Editing a minibinder against a ribonuclease P protein

The target is the ribonuclease P protein component from Cytophagales, or possibly one domain of it: MRDCTFSKRERLHSKKLIKELFAKGSSFFLYPFKVIYLNQPNDTTHRLLVSVSKKKLRRAVDRNYIKRRVKEAYRLNKYVLEERGVPKKLIALIYVSQDLMGYREIEPKLKKILHKIPAAKNPTNE

The starting binder is a helical protein of 64 residues: DNEEKEFMEFLEAIMDIMYDEMEDVVKEDGLSEEILEKFEKELEKAFKEGSFEKMMKIFEKYEN

Here is the predicted structure of the unmutated complex.
């Protein structure tokens, strides 16, 4: 049964973990997202941070519009990580487009990202 | 060179995240917009210096 929830534990808020993600994380680009990720094998869930570039979307209402759709796409598609057996990760998704993409445009991009995140224990070695 | 450019692009992504998180804190706690403006100026200065460590110190300073 697919888990379509996005609980408080699945959110990345810890400053300690955010520091580790920034210091040790690996990244790739898949328009419209910059993606940063880091293995957290001792964690019980994946943890997600969604950010929207202020330089690209200056109005807060537009940034919140994007955040809601990205979080919804993640909630409905995170099962991909489970089915692929991906080790628990910290994941940051940074939206870097000036386009106000709707859900139908965001969801396929997010799904491709979830398929690209490495399933290996040490994914940063290329 | 390409390595410096990639590093600076990575730092820019981090700066976007830090700003977005601080914007949420300011709004949720009812803090003044001056705090966000000051944070942004300090963060951008550290970013232009290419200093991840300074960026982290600024982020920690403003979290309370």
């Amino acid at each position: 049964m697919r888990d379509c929830t996005f609980s408080k534990r699945e959110r990345l808020h810890s400053k300690k973990l955010i520091k580790e993600l920034f210091a040790k994380g690996s990244s790739f680009f898949l328009y419209p997202f910059k993606v940063i990720y880091l293995n957290q094998p001792n964690d019980t869930t994946h943890r997600l941070l969604v950010s929207v570039s202020k330089k690209k979307l200056r109005r807060a209402v537009d940034r919140n519009y994007i955040k809601r759709r990205v979080k919804e796409a993640y909630r409905l598609n995170k099962y991909v990580l489970e089915e692929r057996g991906v080790p628990k990760k910290l994941i940051a998704l940074i939206y870097v487009s000036q386009d106000l993409m709707g859900y139908r445009e965001i969801e396929p991009k997010l799904k491709k990202i979830l398929h690209k995140i490495p399933a290996a224990k040490n994914p940063t070695n290329e | 060179d390409n390595e410096e450019k990639e590093f600076m692009e990575f730092l820019e992504a981090i700066m976007d995240i830090m700003y977005d998180e601080m914007e949420d804190v300011v709004k949720e706690d009812g803090l003044s917009e001056e705090i966000l403006e000051k944070f942004e100026k300090e963060l951008e200065k550290a970013f232009k210096e290419g200093s991840f460590e300074k960026m982290m110190k600024i982020f920690e300073k403003y979290e309370n």

The site on the target combines a hydrophobic patch (Ile18, Phe22, Ile36, Leu49, Ile94), the hydroxyls of Ser51 and Ser53, and many basic residues, including Lys15, Lys19, Lys54, Lys55, Arg63 and Lys67. The binder's first helix makes most of the contacts, helped by the second and third helices and the tail. Every structure and every change in binding described here is computed rather than measured. Each candidate is made from, and compared with, the best design so far, called the working design.

1. Binder Asp16 hydrogen-bonds to target Ser51 and Ser53, and binder Phe59 rests against target Lys15. Does p.Asp16His + p.Phe59Ile damage the interface? Yes, binding likely suffers. The candidate cannot be placed reliably on the target, so its contacts are unknown. Histidine may be a poor substitute for a compact carboxylate beside the serines, but either edit could be responsible.

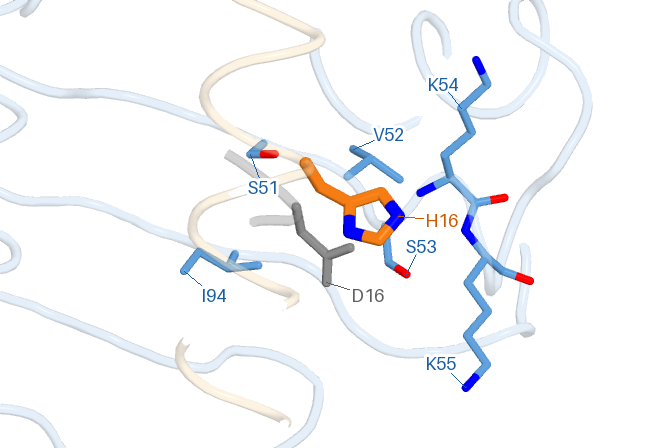
The p.Asp16His edit near target Ser51 and Ser53, with the old side chain in gray, the new one in orange and target residues in blue. These views use one predicted model apiece and draw its polar contacts as dashes; the text counts only contacts that most of the models share.

2. Binder Asp20 hydrogen-bonds to target Ser51 and forms a salt bridge with Lys67, while binder Glu60 pairs with target Lys19. Does p.Asp20His + p.Glu60Trp strengthen binding? No, predicted binding gets weaker. No dependable bound structure emerges. Trading two acids for bulky rings plausibly costs both attraction and fit on this basic surface.

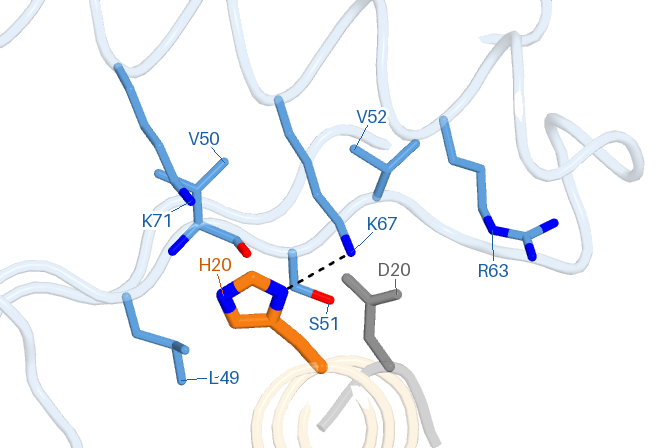
The p.Asp20His edit near target Ser51, Val52 and Lys67.

3. Binder Phe10 lies against target Ser27 and Ile36, and Glu63, in the binder's tail, forms a salt bridge with target Lys15. Is binding preserved with p.Phe10His + p.Glu63Ser? Yes, it is predicted to be essentially preserved. His10 keeps the Ile36 contact and hydrogen-bonds to the backbone of target Phe22, while Ser63 hydrogen-bonds to Lys15. The new bonds may offset what is lost. The starting binder remains the working design.

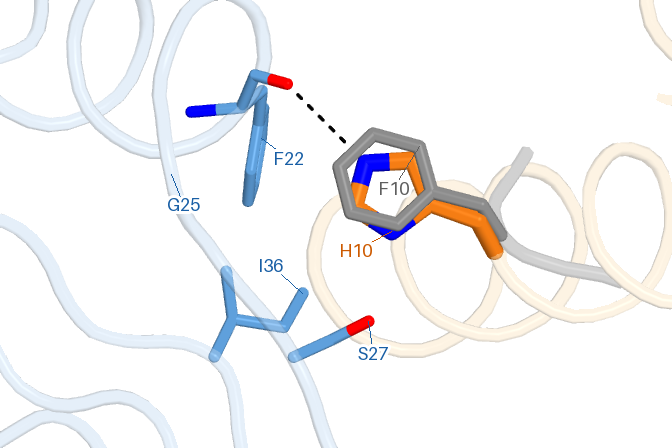
The p.Phe10His edit near target Phe22, Ser27 and Ile36.

4. In the binder's first helix, Ile17 sits against target Phe22 and Ile94, and Glu21, one turn along, only grazes target Leu49. Does p.Ile17Ala + p.Glu21Leu hurt or help? It is predicted to help. Ala17 still reaches Phe22 and Ile94, and Leu21 settles against target Ile18 and Leu49, although binder Met56 loses touch with Phe22. Leucine probably suits this greasy patch better than a charge does, and alanine may let the helix sit more comfortably. Both edits enter the working design.

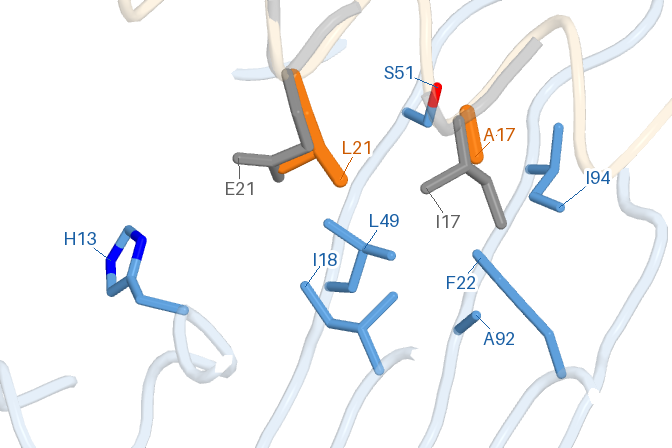
The p.Ile17Ala + p.Glu21Leu edits near target Ile18, Phe22, Leu49 and Ile94.

5. Binder Leu21 now covers target Ile18 and Leu49, and binder Asp24 pairs with target Lys67. What would you expect from p.Leu21Ala + p.Asp24Asn? Expect weaker binding, likely. Ala21 only brushes Ile18, and Asn24 finds no lasting partner. Binder Glu23 also loses its salt bridge to target Arg63. A new backbone hydrogen bond from binder Ala17 to target Ser51 apparently cannot make up for the combined loss of hydrophobic contact and charge pairing.

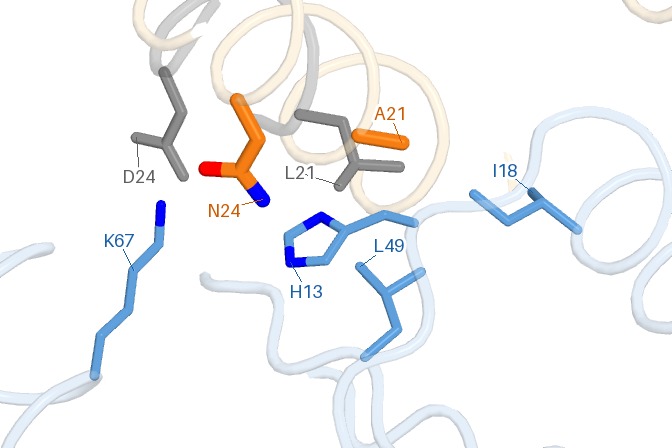
The p.Leu21Ala + p.Asp24Asn edits near target Ile18, Leu49 and Lys67.

6. Binder Lys27, in the first helix, and Glu44, in the second, make only glancing contact with target Ala60 and Lys55, respectively. Is p.Lys27Thr + p.Glu44Pro a stronger binder than the working design? No, it is predicted to be weaker, and its position on the target is uncertain. Such marginal contacts explain little. Proline lacks the backbone hydrogen that a helix needs, so it may disturb the binder's own fold.

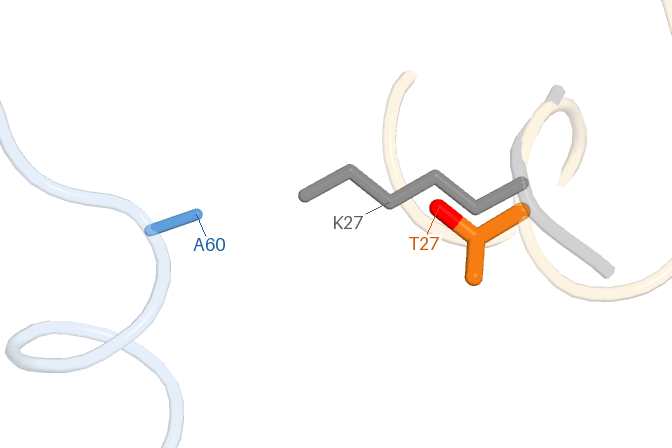
The p.Lys27Thr edit near target Ala60, with the candidate overlaid on the earlier design's pose.

7. Met56, in the binder's third helix, leans on target Lys19. Does p.Met56Val damage the interface? Yes, binding likely suffers. Val56 still touches Lys19, so the contacts offer no clear explanation. Valine is shorter, branches close to the backbone and is less at home in a helix, any of which could matter.

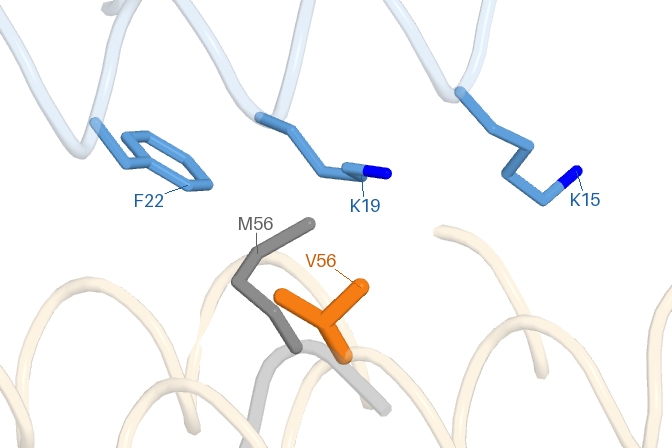
The p.Met56Val edit near target Lys15, Lys19 and Phe22.

8. Binder Glu44 sits at the fringe of the interface, just within reach of target Lys55. Does p.Glu44Trp strengthen binding? No, predicted binding stays about the same. Trp44 makes no persistent contact with the target, which suggests that a large ring adds little where it has no surface to cover. The working design keeps Glu44.

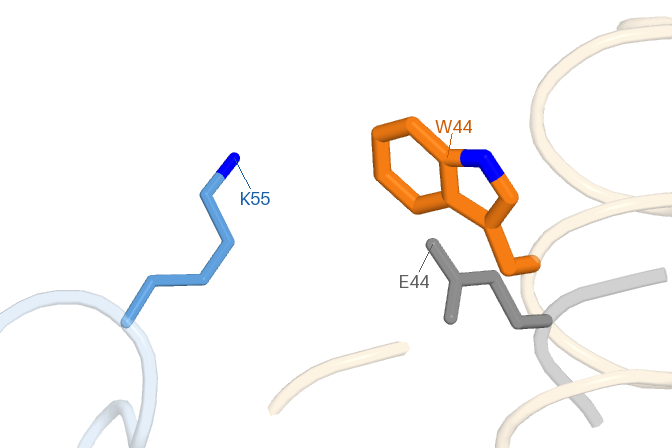
The p.Glu44Trp edit near target Lys55.

9. Binder Leu21 contacts target Ile18 and Leu49, and Glu40, in the binder's second helix, forms a salt bridge with target Lys54. Is binding preserved with p.Leu21Met + p.Glu40Lys? No, it is predicted to be reduced, and the modelled complex is too uncertain to interpret. Lys40 would put a positive charge near Lys54, a plausible source of repulsion, though the more flexible methionine may contribute too.

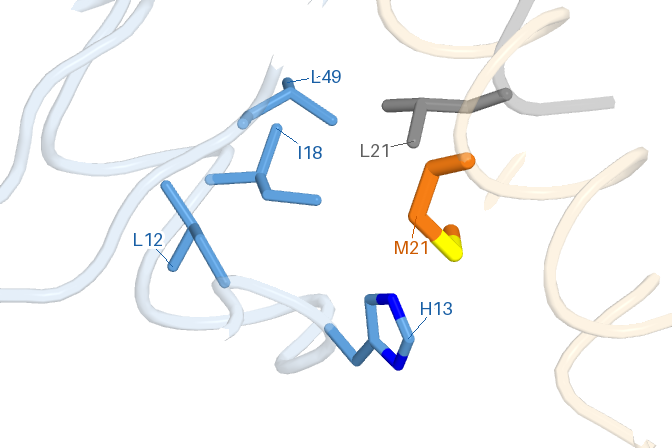
The p.Leu21Met edit near target Ile18 and Leu49.

10. Binder Ala17 nestles against target Phe22 and Ile94, while binder Glu40 pairs with target Lys54. Does p.Ala17His + p.Glu40Trp hurt or help? It is predicted to hurt. The candidate finds no convincing placement. Histidine would bring a polar ring into a hydrophobic spot and tryptophan cannot form the salt bridge, so both edits are suspects.

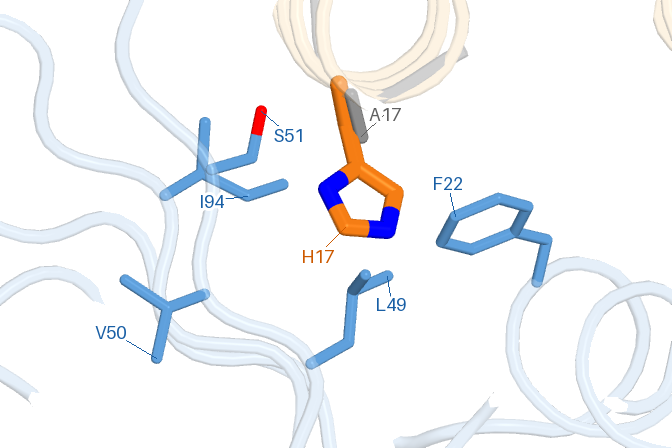
The p.Ala17His edit near target Phe22, Ser51 and Ile94, with the candidate overlaid on the earlier design's pose.

11. Binder Asp16 bonds to target Ser51 and Ser53, whereas Leu31, in a binder loop, has no regular contact with the target. What would you expect from p.Asp16Asn + p.Leu31Lys? Expect much weaker binding, likely. No trustworthy bound arrangement appears. Asparagine keeps the size of aspartate but drops its charge, so that charge may matter. Lys31 could also unsettle the fold, and both edits make the binder less negative toward a positive site.

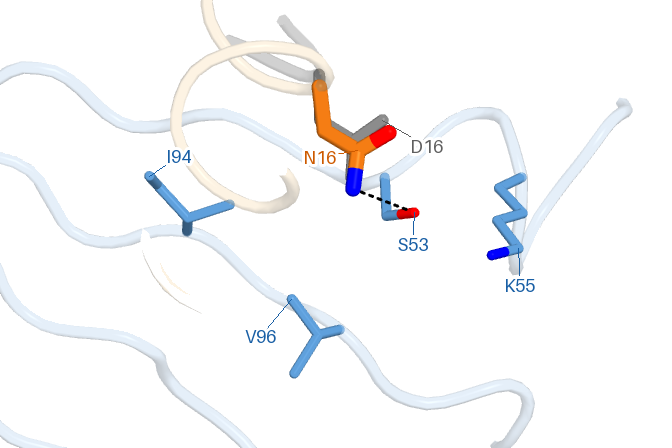
The p.Asp16Asn edit near target Ser53, Lys55 and Ile94.

12. Val25, in the binder's first helix, makes no sustained contact with the target. Is p.Val25Ser a stronger binder than the working design? Yes, it is predicted to be stronger. Ser25 also stays clear of the target, but binder Leu21, one turn away, gains contact with target Phe22. The effect seems indirect, perhaps a small shift in how the helix sits. The working design takes up Ser25.

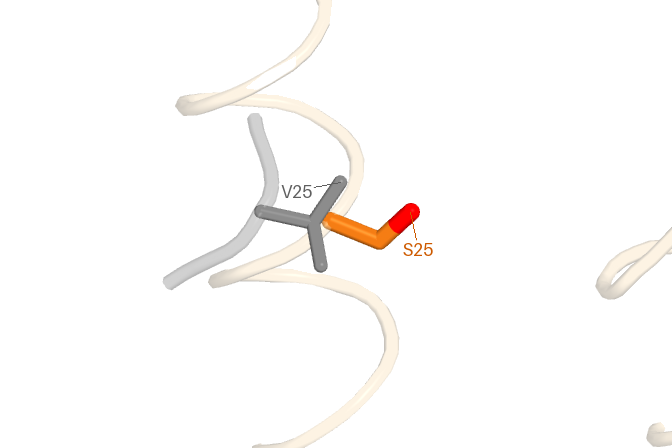
The p.Val25Ser edit, with no target residue close enough to be drawn.

13. Binder Phe7 has no consistent partner on the target, and binder Glu63 now simply lies against target Lys15. Does p.Phe7Tyr + p.Glu63Tyr damage the interface? No, it likely benefits binding. Tyr63 rests on Lys15 and adds a backbone hydrogen bond to it. Binder Glu60 also engages Lys15, gaining a backbone hydrogen bond and a salt bridge. An aromatic ring suits the long hydrocarbon stem of lysine, making Tyr63 the likelier contributor, though Tyr7 could act without touching the target. Both edits are carried forward.

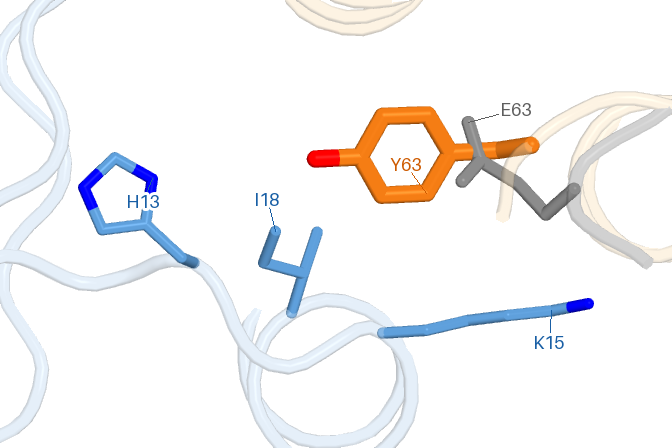
The p.Glu63Tyr edit near target His13, Lys15 and Ile18.

14. Binder Ala17 meets target Phe22 and Ile94 with just a methyl group. Does p.Ala17Leu strengthen binding? No, predicted binding gets far weaker. Leu17 keeps those contacts and also reaches target Leu49, Ser51 and Ala92. Elsewhere, however, binder Phe10 loses target Ser27, and binder Phe59 loses target Ile18 and Lys19. The larger side chain probably acts as a wedge, gaining neighbors locally while prying the rest of the interface away.

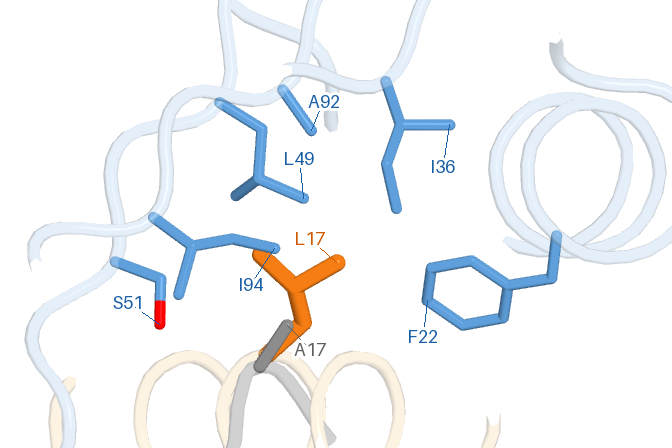
The p.Ala17Leu edit near target Phe22, Leu49, Ser51, Ala92 and Ile94.

15. Binder Phe10 contacts target Ser27, Lys34 and Ile36. Binder Asp20 touches target Ser51, hydrogen-bonds to the Val52 backbone and pairs with Lys67. Is binding preserved with p.Phe10His + p.Asp20Thr? It is predicted to be preserved and improved. His10 retains Lys34 and Ile36, while Thr20 hydrogen-bonds to Ser51 and gives up Val52 and Lys67. Binder Asp16 gains a backbone hydrogen bond to Ser51, and binder Tyr63 bonds to the backbone of target His13. A small hydroxyl side chain may fit the target's strand better, with binder Asp24 available for Lys67, but the two edits are not separated. Both join the working design.

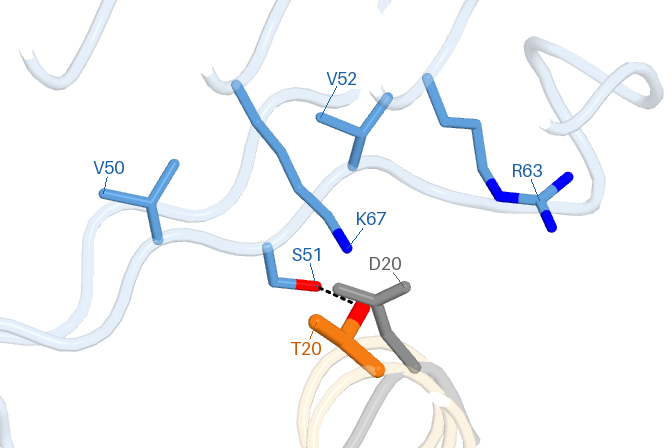
The p.Asp20Thr edit near target Ser51, Val52 and Lys67.

16. Binder Glu23 forms a salt bridge with target Arg63. The binder's Tyr63 lies against target Lys15 and Ile18 and hydrogen-bonds to His13 and Lys15. Does p.Glu23Gly + p.Tyr63Ile hurt or help? It is predicted to hurt badly. Gly23 loses the salt bridge, and Ile63 holds only Lys15. Binder His10 and Thr20 gain hydrogen bonds to target Ser27 and Val52, but His10 leaves Ile36, binder Glu12 leaves target Lys55, and binder Asp16 loses its bond to Ser51. Glycine may loosen the main helix while the loss of tyrosine weakens the tail's hold.

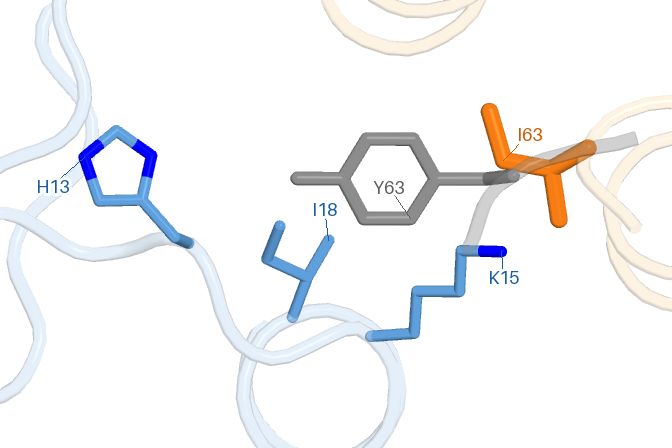
The p.Tyr63Ile edit near target His13, Lys15 and Ile18.

The best design overall is candidate 15, which carries p.Phe7Tyr + p.Phe10His + p.Ile17Ala + p.Asp20Thr + p.Glu21Leu + p.Val25Ser + p.Glu63Tyr. It has a confidently modelled interface and is predicted to bind far better than the starting binder.

Its sequence is: DNEEKEYMEHLEAIMDAMYTLMEDSVKEDGLSEEILEKFEKELEKAFKEGSFEKMMKIFEKYYN

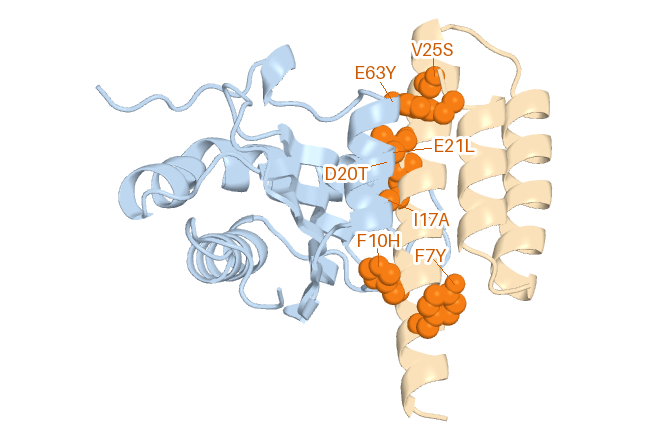
The final complex, with the target in pale blue, the binder in pale orange and side chains that differ from the start as orange spheres.

The predictions favor a close hydrophobic fit around target Phe22. Binder Ile14, Met18 and Phe52 surround that ring, position 17 does best when small, and leucine at 21 extends the contact to target Ile18 and Leu49. Methionine is preferred to valine at binder position 56, and serine to valine at 25, outside the interface.

Along the target's Ser51 and Ser53, the favored binder residues are compact and polar: Asp16 and Thr20. Around them, the best design keeps acids opposite the target's positive charges, with binder Glu12 facing Lys55, Glu23 facing Arg63, Asp24 facing Lys67, Glu40 facing Lys54 and Glu60 facing Lys19. Tyrosine at the binder's position 63 covers target Lys15 and Ile18 and bonds to His13. Most of these preferences come from paired edits or modelled contacts, so they are tentative.

The clearest predicted warning is against bulk at binder position 17, even when it adds contacts. The paired edits also argue against replacing Asp16 or Glu40, removing several acids at once, and placing proline or glycine within the helices.